Student: The target is a gamma-glutamyl-gamma-aminobutyrate hydrolase family protein from Nitrospirota bacterium.

Target sequence: MIPFIGITSDYSENSFALKDSYITALHVIGFDVCILPVIPGVSSMPEKLDGVVISGGDDIHPSYYGEEPFSGLKLIDNRRTDFEIAVFMECLKMNKPVLGICNGMQLMNVALGGSLYQDIAGQIPVAINHGNGYHNINISDSSLLEGGAYPVNTSHHQAVKQTGGGVHIIARSSDGVIEAFSVENQHFSLGVQWHPERDLDNTLNRQVLLRFKEACIAGK

Starting minibinder: MRMSPEERRELEALVERAERRPDPGRSLPPVASRHYLAILMGDDPDPELRRLRQLAREVAEAFVEGEIDFIEFLRAMAAIRAEIERLRR

The two are predicted to dock like this:
């Protein structure tokens, strides 16, 4: 069985865009994928999908978590943020499987009332490198991912600060930065701070995508 | 000054009404309710903190009545929470 899922896209300069690694990885794992354009408002669209991926991107405007922006942020168009929040909240109401990747995890946290570190390097003095390369994370026992220590890629400068309502932390890096969480009382609602779509030779990355696929099939 | 049991029940009912809004994009999923109830339910001796929690109640009431959508609600509540946290330092 091949689940039919939606994935959110970037919006800038009157165009929609999505890095091809998302589509390649999801296709290889075995999804039929529809790219969701940014539109004003939300409908019952998630009802027609077996699951949703919230893709990575640039920075959410800090006003969504009650802060003034630091200098140097590369801000997402608020229309994208509004659309992604609306889609995510509808998925939660319908108990529709959701996977948030990198900025998508941060979006899920903010939508639930949480906040972000706007700049890891400036705000967490003991932080390890999160901007490039690989680092280890520790996954605690959970129903969604097998516990243990894993190397993952890293490509972000922001991080979850205060968790939102219903957020259950399931992974951290050695500096305490939250690397994954689930949302309580959901069949499957998982945020990961790294990019599983970029390296399917990594067994944790395959596990993330396969567990999401299983959830999409089971919810049919 | 402590919140009375009756006032507590009223705030809990307000959040439940927000959860039961029928329109797409205008309802609060139950998983988020604890966060917003915590903003509404604080016991604060400082009059300015009490004023901010009363503003949060007004925002929640506007959301329940359909005067604002969820995005407007989320951003307003985030600003109020941030100000409460700043004053508590």
């Amino acid at each position: 069985m091949i689940p039919f899922i939606g994935i959110t896209s970037d919006y800038s300069e009157n165009s929609f865009a999505l890095k091809d690694s998302y589509i390649t990885a999801l296709h290889v794992i075995g999804f039929d994928v529809c790219i969701l354009p940014v539109i004003p408002g939300v409908s019952s669209m998630p009802e027609k999908l077996d699951g949703v991926v919230i893709s990575g991107g640039d920075d959410i405007h800090p006003s969504y978590y009650g802060e003034e922006p630091f200098s140097g942020l590369k801000l997402i168009d608020n229309r994208r943020t509004d659309f992604e929040i609306a889609v995510f909240m509808e998925c939660l109401k319908m108990n529709k499987p959701v996977l948030g990747i990198c900025n998508g995890m941060q979006l899920m946290n903010v939508a639930l009332g949480g906040s972000l570190y706007q700049d890891i390097a400036g705000q967490i003095p003991v932080a390890i490198n999160h901007g490039n390369g690989y680092h280890n994370i520790n996954i605690s026992d959970s129903s969604l991912l097998e516990g243990g220590a894993y190397p993952v890629n890293t490509s972000h400068h922001q991080a979850v600060k205060q968790t939102g309502g219903g957020v259950h932390i399931i992974a951290r890096s050695s500096d305490g930065v939250i690397e994954a969480f689930s949302v309580e009382n959901q069949h499957f609602s998982l945020g990961v701070q790294w990019h599983p779509e970029r390296d399917l030779d990594n067994t944790l990355n395959r596990q993330v995508l396969l567990r999401f696929k299983e959830a999409c099939i089971a919810g049919k | 000054m402590r919140m009375s049991p009756e006032e507590r029940r009223e705030l809990e009912a307000l959040v439940e009404r927000a959860e039961r809004r029928p329109d797409p994009g205008r309802s609060l999923p139950p998983v988020a309710s604890r966060h917003y109830l915590a903003i509404l339910m604080g016991d604060d001796p400082d009059p300015e903190l009490r004023r901010l929690r009363q503003l949060a109640r007004e925002v929640a009431e506007a959301f329940v009545e359909g005067e604002i959508d969820f995005i407007e609600f989320l951003r307003a509540m985030a600003a109020i929470r941030a100000e409460i946290e700043r004053l508590r330092r």

Tutor: Every structure and outcome here is predicted by a model, not measured.

Student: After D23->M and H35->L, does the binder bind more or less avidly?

Tutor: Far less avidly, the model suggests, and no reliable pose emerges. Binder D23 only grazes target K93, whereas H35 packs against target G113 and hydrogen-bonds to its backbone. Leucine's side chain cannot make that bond, which may be the costlier change.

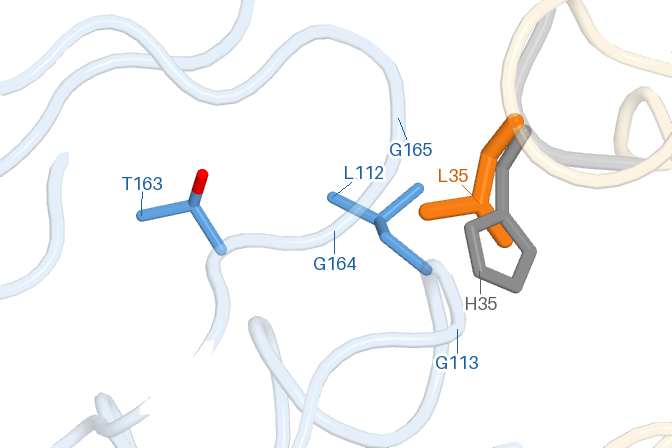
H35->L on the template's pose, with the old side chain gray, the new one orange and target residues, including L112 and G113, blue. Throughout, dashed lines are the polar contacts of just the one model drawn; the text counts only contacts that most of the models share.

Student: Does the V31->Q, A78->S mutant bind more tightly than the starting template?

Tutor: Yes, it is predicted to, and it becomes the template. Binder Q31 keeps valine's packing against target V183 and E184, adds G166 and hydrogen-bonds to the E184 backbone. In helix 4, S78 still rests on target Y65 and gains a bond to the Y64 backbone. Either new bond could help.

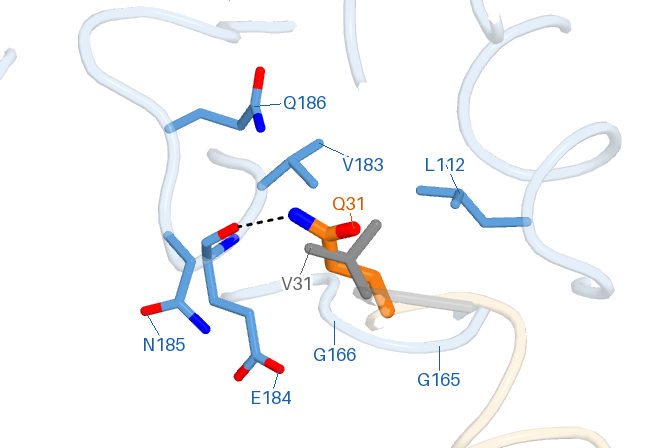
V31->Q beside target G166, V183 and E184.

Student: Assume R34->T and L74->M are introduced. Is binding predicted to drop?

Tutor: Yes, steeply, with no dependable placement. Binder R34 forms a salt bridge with target E184, which short, neutral threonine cannot reproduce. L74 sits against target A111, where flexible methionine may fit less well.

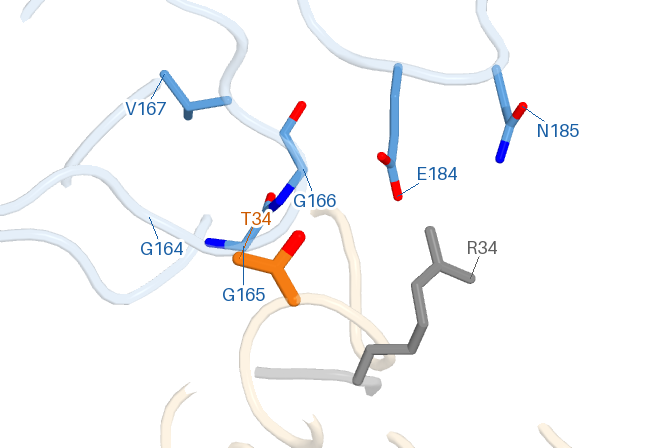
R34->T on the template's pose, near target G166 and E184.

Student: Would swapping the template for the P24->R, Q31->P mutant improve our hit?

Tutor: No, it is a large predicted setback, leaving the pose uncertain. Binder P24 merely brushes target E90 and K93. Proline at 31 cannot supply glutamine's bond to target E184 and may also distort helix 2.

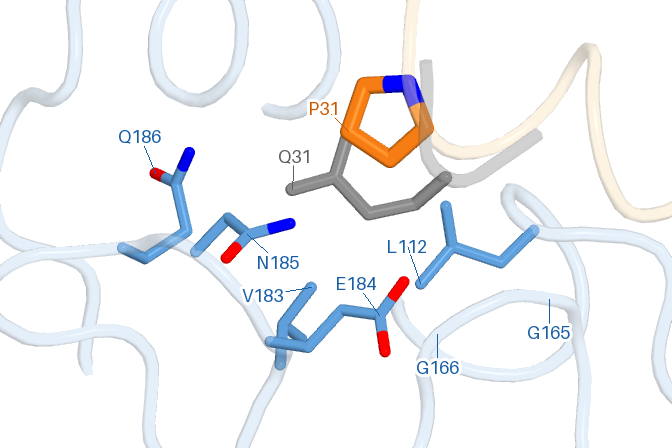
Q31->P on the template's pose, near target G166, V183 and E184.

Student: After P45->E and R81->K, is binding more or less avid?

Tutor: More avid in the prediction, so both carry forward. Binder loop position 45 has no lasting target contact either way. K81 keeps arginine's hydrogen bond to target Q162 but loses the one to the G113 backbone. These contacts don't explain the gain.

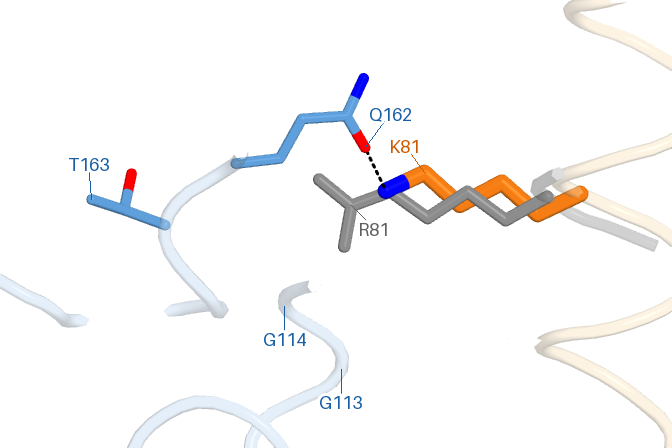
R81->K beside target G113 and Q162.

Student: Does the I71->S, L74->S mutant bind more tightly than the template?

Tutor: No, computed binding is much weaker, without a credible pose. Binder I71 packs against target D82 and I85, while L74 now lightly touches target residues including V110 and A111. Two small polar serines probably strip helix 4 of useful hydrophobic surface.

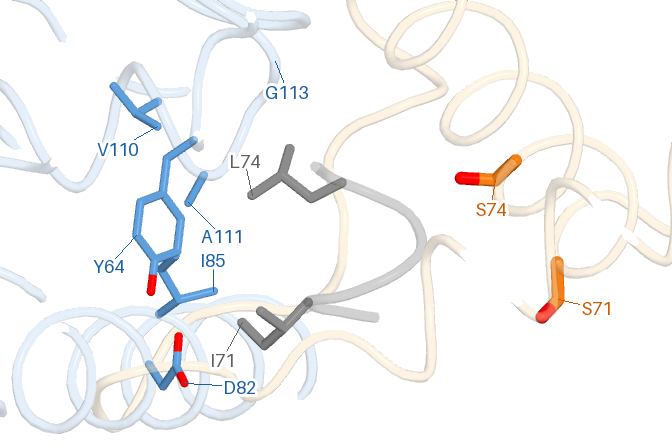
I71->S and L74->S on the template's pose, near target D82, I85 and A111.

Student: Suppose R26->L and E85->D go in. Is binding predicted to drop?

Tutor: No, it is predicted to rise, making this the template. Binder R26 has no stable target partner, but leucine in that loop settles against target A86, M89 and E90. This added packing plausibly outweighs two lost hydrogen bonds: the shorter binder D85 hardly reaches target Q162, and the backbone of binder G25 lets go of target E90.

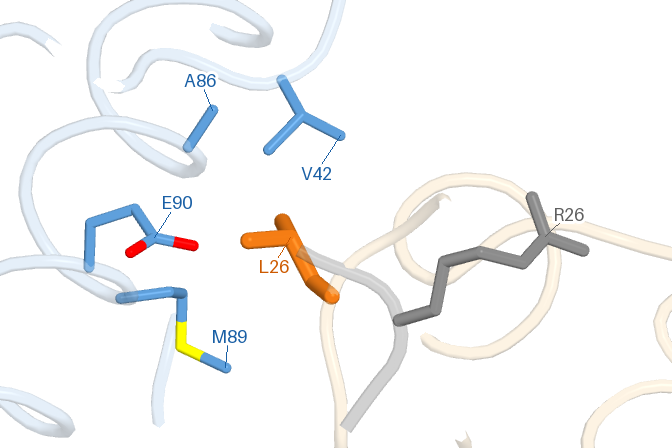
R26->L beside target A86, M89 and E90.

Student: Would adopting S27->A and K81->R improve our hit?

Tutor: No, the model shows a major setback and a shifted pose. Binder position 27 loses its faint touch on target M89, and binder L26 also comes off that methionine. Position 81 goes from skimming target Q162 to skimming N78 and D82. Serine may help shape the binder's loop, though this pair cannot establish that.

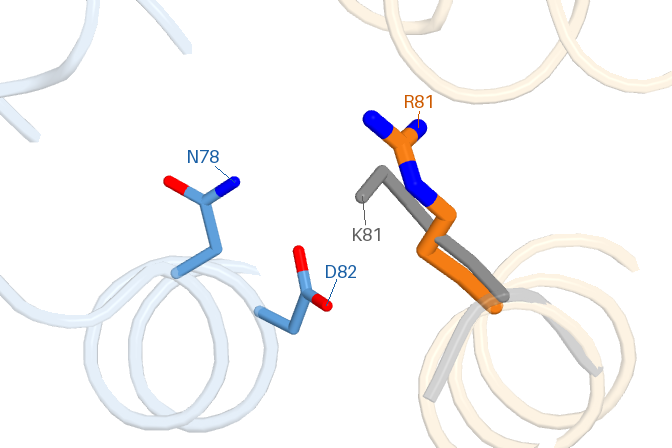
K81->R near target N78 and D82, with the old binder laid onto the new pose.

Student: After M41->A with K81->R, does it bind more or less avidly?

Tutor: Apparently neither; predicted binding looks about the same, and the template stays. Binder position 41 makes no persistent contact before or after, while R81 regains hydrogen bonds to target Q162 and the G113 backbone without evident benefit. Since arginine is tolerated here, the previous loss may stem from S27->A or that particular combination.

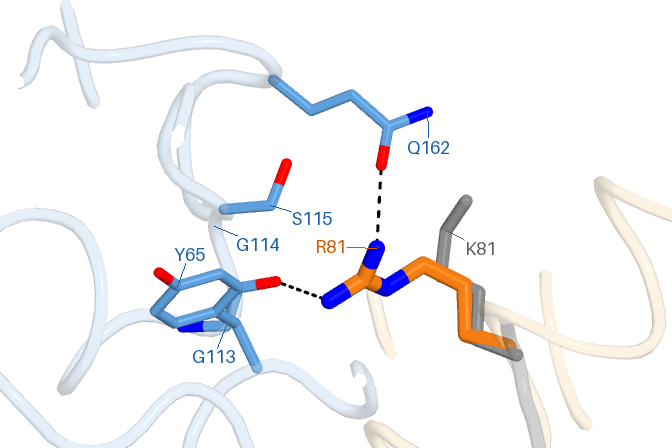
K81->R beside target G113 and Q162.

Student: Does the P29->D, Y36->L mutant hold the target more tightly?

Tutor: No, modelled binding is far weaker, and the placement is unresolved. Binder P29 lies against target M89 and L112, a hydrophobic patch likely to disfavor charged aspartate. Y36 only just meets target G113, but replacing it could contribute too.

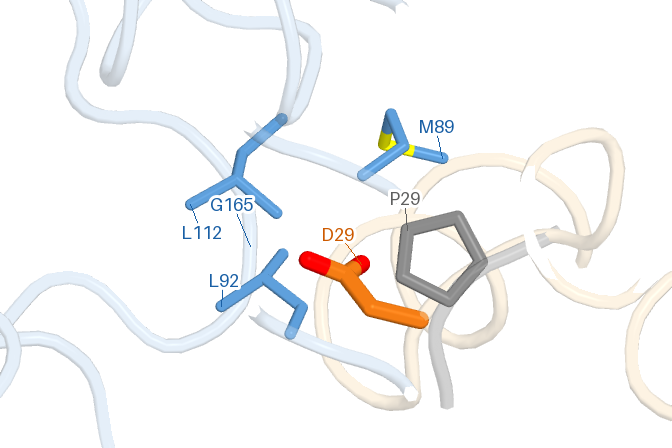
P29->D on the template's pose, near target M89 and L112.

Student: Assume Q31->H and K81->T. Is binding expected to drop?

Tutor: Yes, a sharp drop is predicted, with no trustworthy pose. Binder Q31 has a backbone-to-backbone hydrogen bond with target G166 as well as its bond to E184. Histidine's rigid ring may not match that geometry. K81 has only a marginal contact with target Q162 to lose.

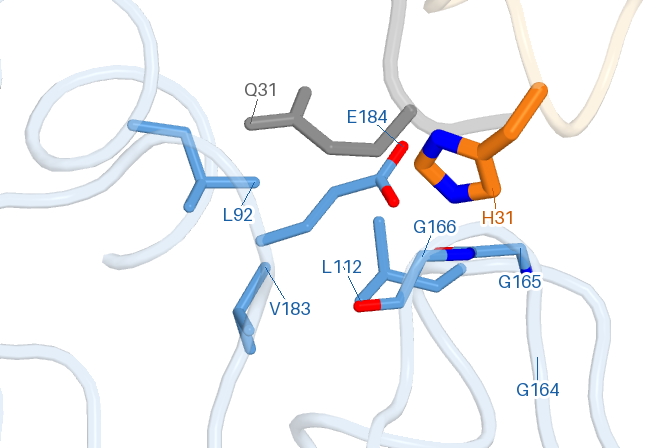
Q31->H on the template's pose, near target G166, V183 and E184.

Student: Would switching to the A32->D, H35->W mutant be an improvement?

Tutor: No, it is a severe computed setback, and no pose is convincing. Binder A32 grazes target L112 and G165, where a charge may be unwelcome. Bulky tryptophan probably cannot copy the way H35 fits against and bonds to target G113.

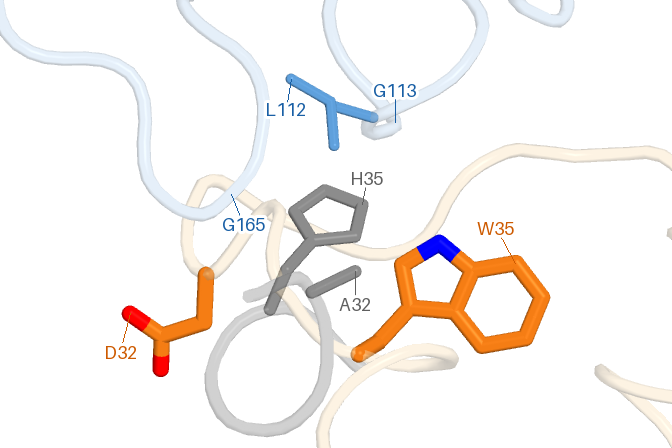
H35->W and A32->D near target L112, G113 and G165.

Student: After L26->V and I71->P, is binding more or less avid?

Tutor: Less avid, by prediction. Binder V26 keeps target A86 and M89 but misses E90; P71 keeps target D82 but misses I85. Binder R75 trades its bond to target S63 for one to Y64 and a salt bridge with D82, and binder L74 picks up target V110. Those gains apparently don't repay the lost packing or any helix strain from proline.

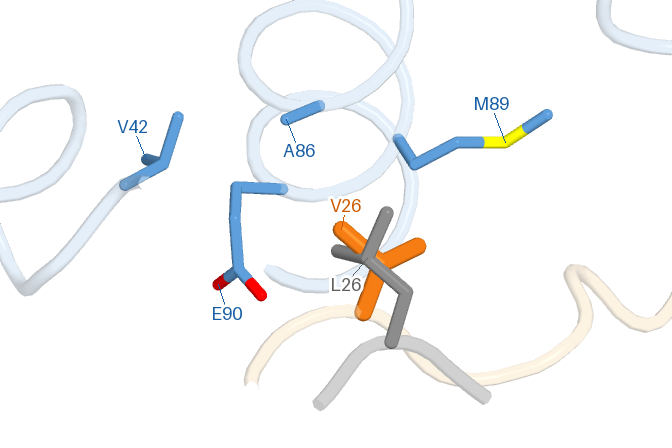
L26->V beside target A86, M89 and E90.

Student: Does the Q31->F, S78->R mutant bind more tightly than the template?

Tutor: No, predicted binding is much weaker, with no settled pose. Phenylalanine lacks the amide that links binder Q31 to target E184. Arginine may be too long for the spot where binder S78 meets target Y64 and Y65.

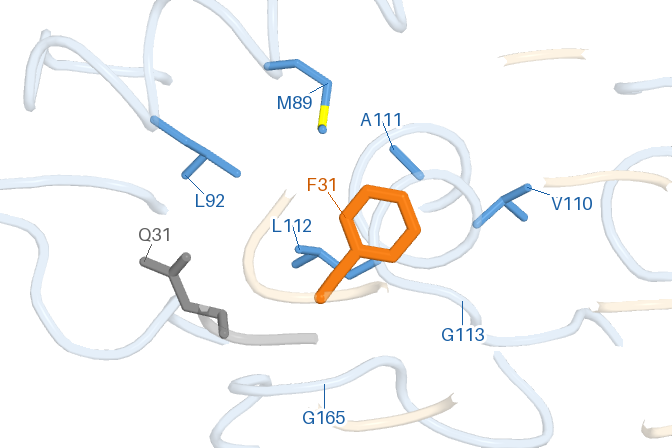
Q31->F on the template's pose, near target L92, L112 and G165.

Student: Suppose F70->W and S78->K are introduced. Is binding predicted to drop?

Tutor: Yes, it is predicted to fall a long way, and the binder cannot be reliably placed. Its F70 lies on target I85 and M89, where tryptophan may be too large. Lysine likely disrupts the close bond from binder S78 to the target's Y64 backbone. Either could be responsible.

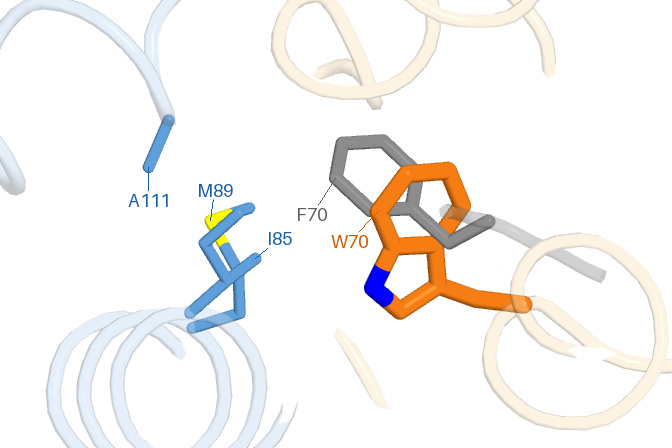
F70->W near target I85, M89 and A111.

Student: Which design comes out best, and what does this target want?

Tutor: The best carries R26->L, V31->Q, P45->E, A78->S, R81->K and E85->D. It is predicted to be far better than the start, with a confidently modelled interface.

Its sequence: MRMSPEERRELEALVERAERRPDPGLSLPPQASRHYLAILMGDDEDPELRRLRQLAREVAEAFVEGEIDFIEFLRAMSAIKAEIDRLRR

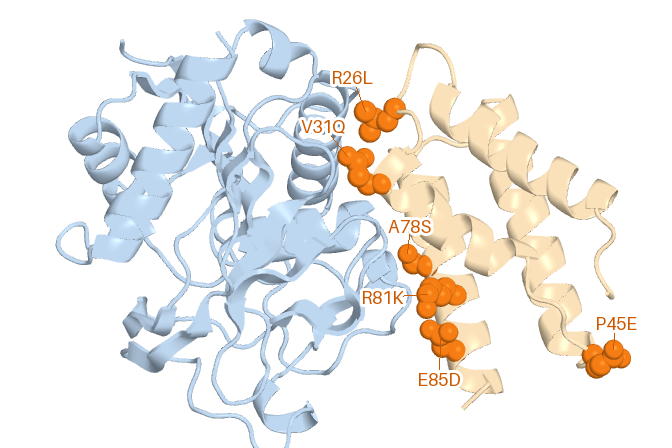
The final complex, with the target pale blue, the binder pale orange and side chains that differ from the start as orange spheres.

Tutor: The predictions favor hydrophobic side chains over the target's I85, A86, M89, A111 and L112, supplied by binder L26, P29, F70, I71 and L74. They also favor well-sized polar groups that bond to the target's backbone: binder Q31 to E184, H35 to G113 and the small S78 to Y64. Binder R75 adds a hydrogen bond to target S63.

They disfavor mutants that shrink those hydrophobic residues or make them polar, put rings at binder position 31 or long charged chains at 78, or replace H35. Because substitutions come in pairs, each single-position preference is an inference. Extra hydrogen bonds, as with binder R81, do not guarantee a predicted gain.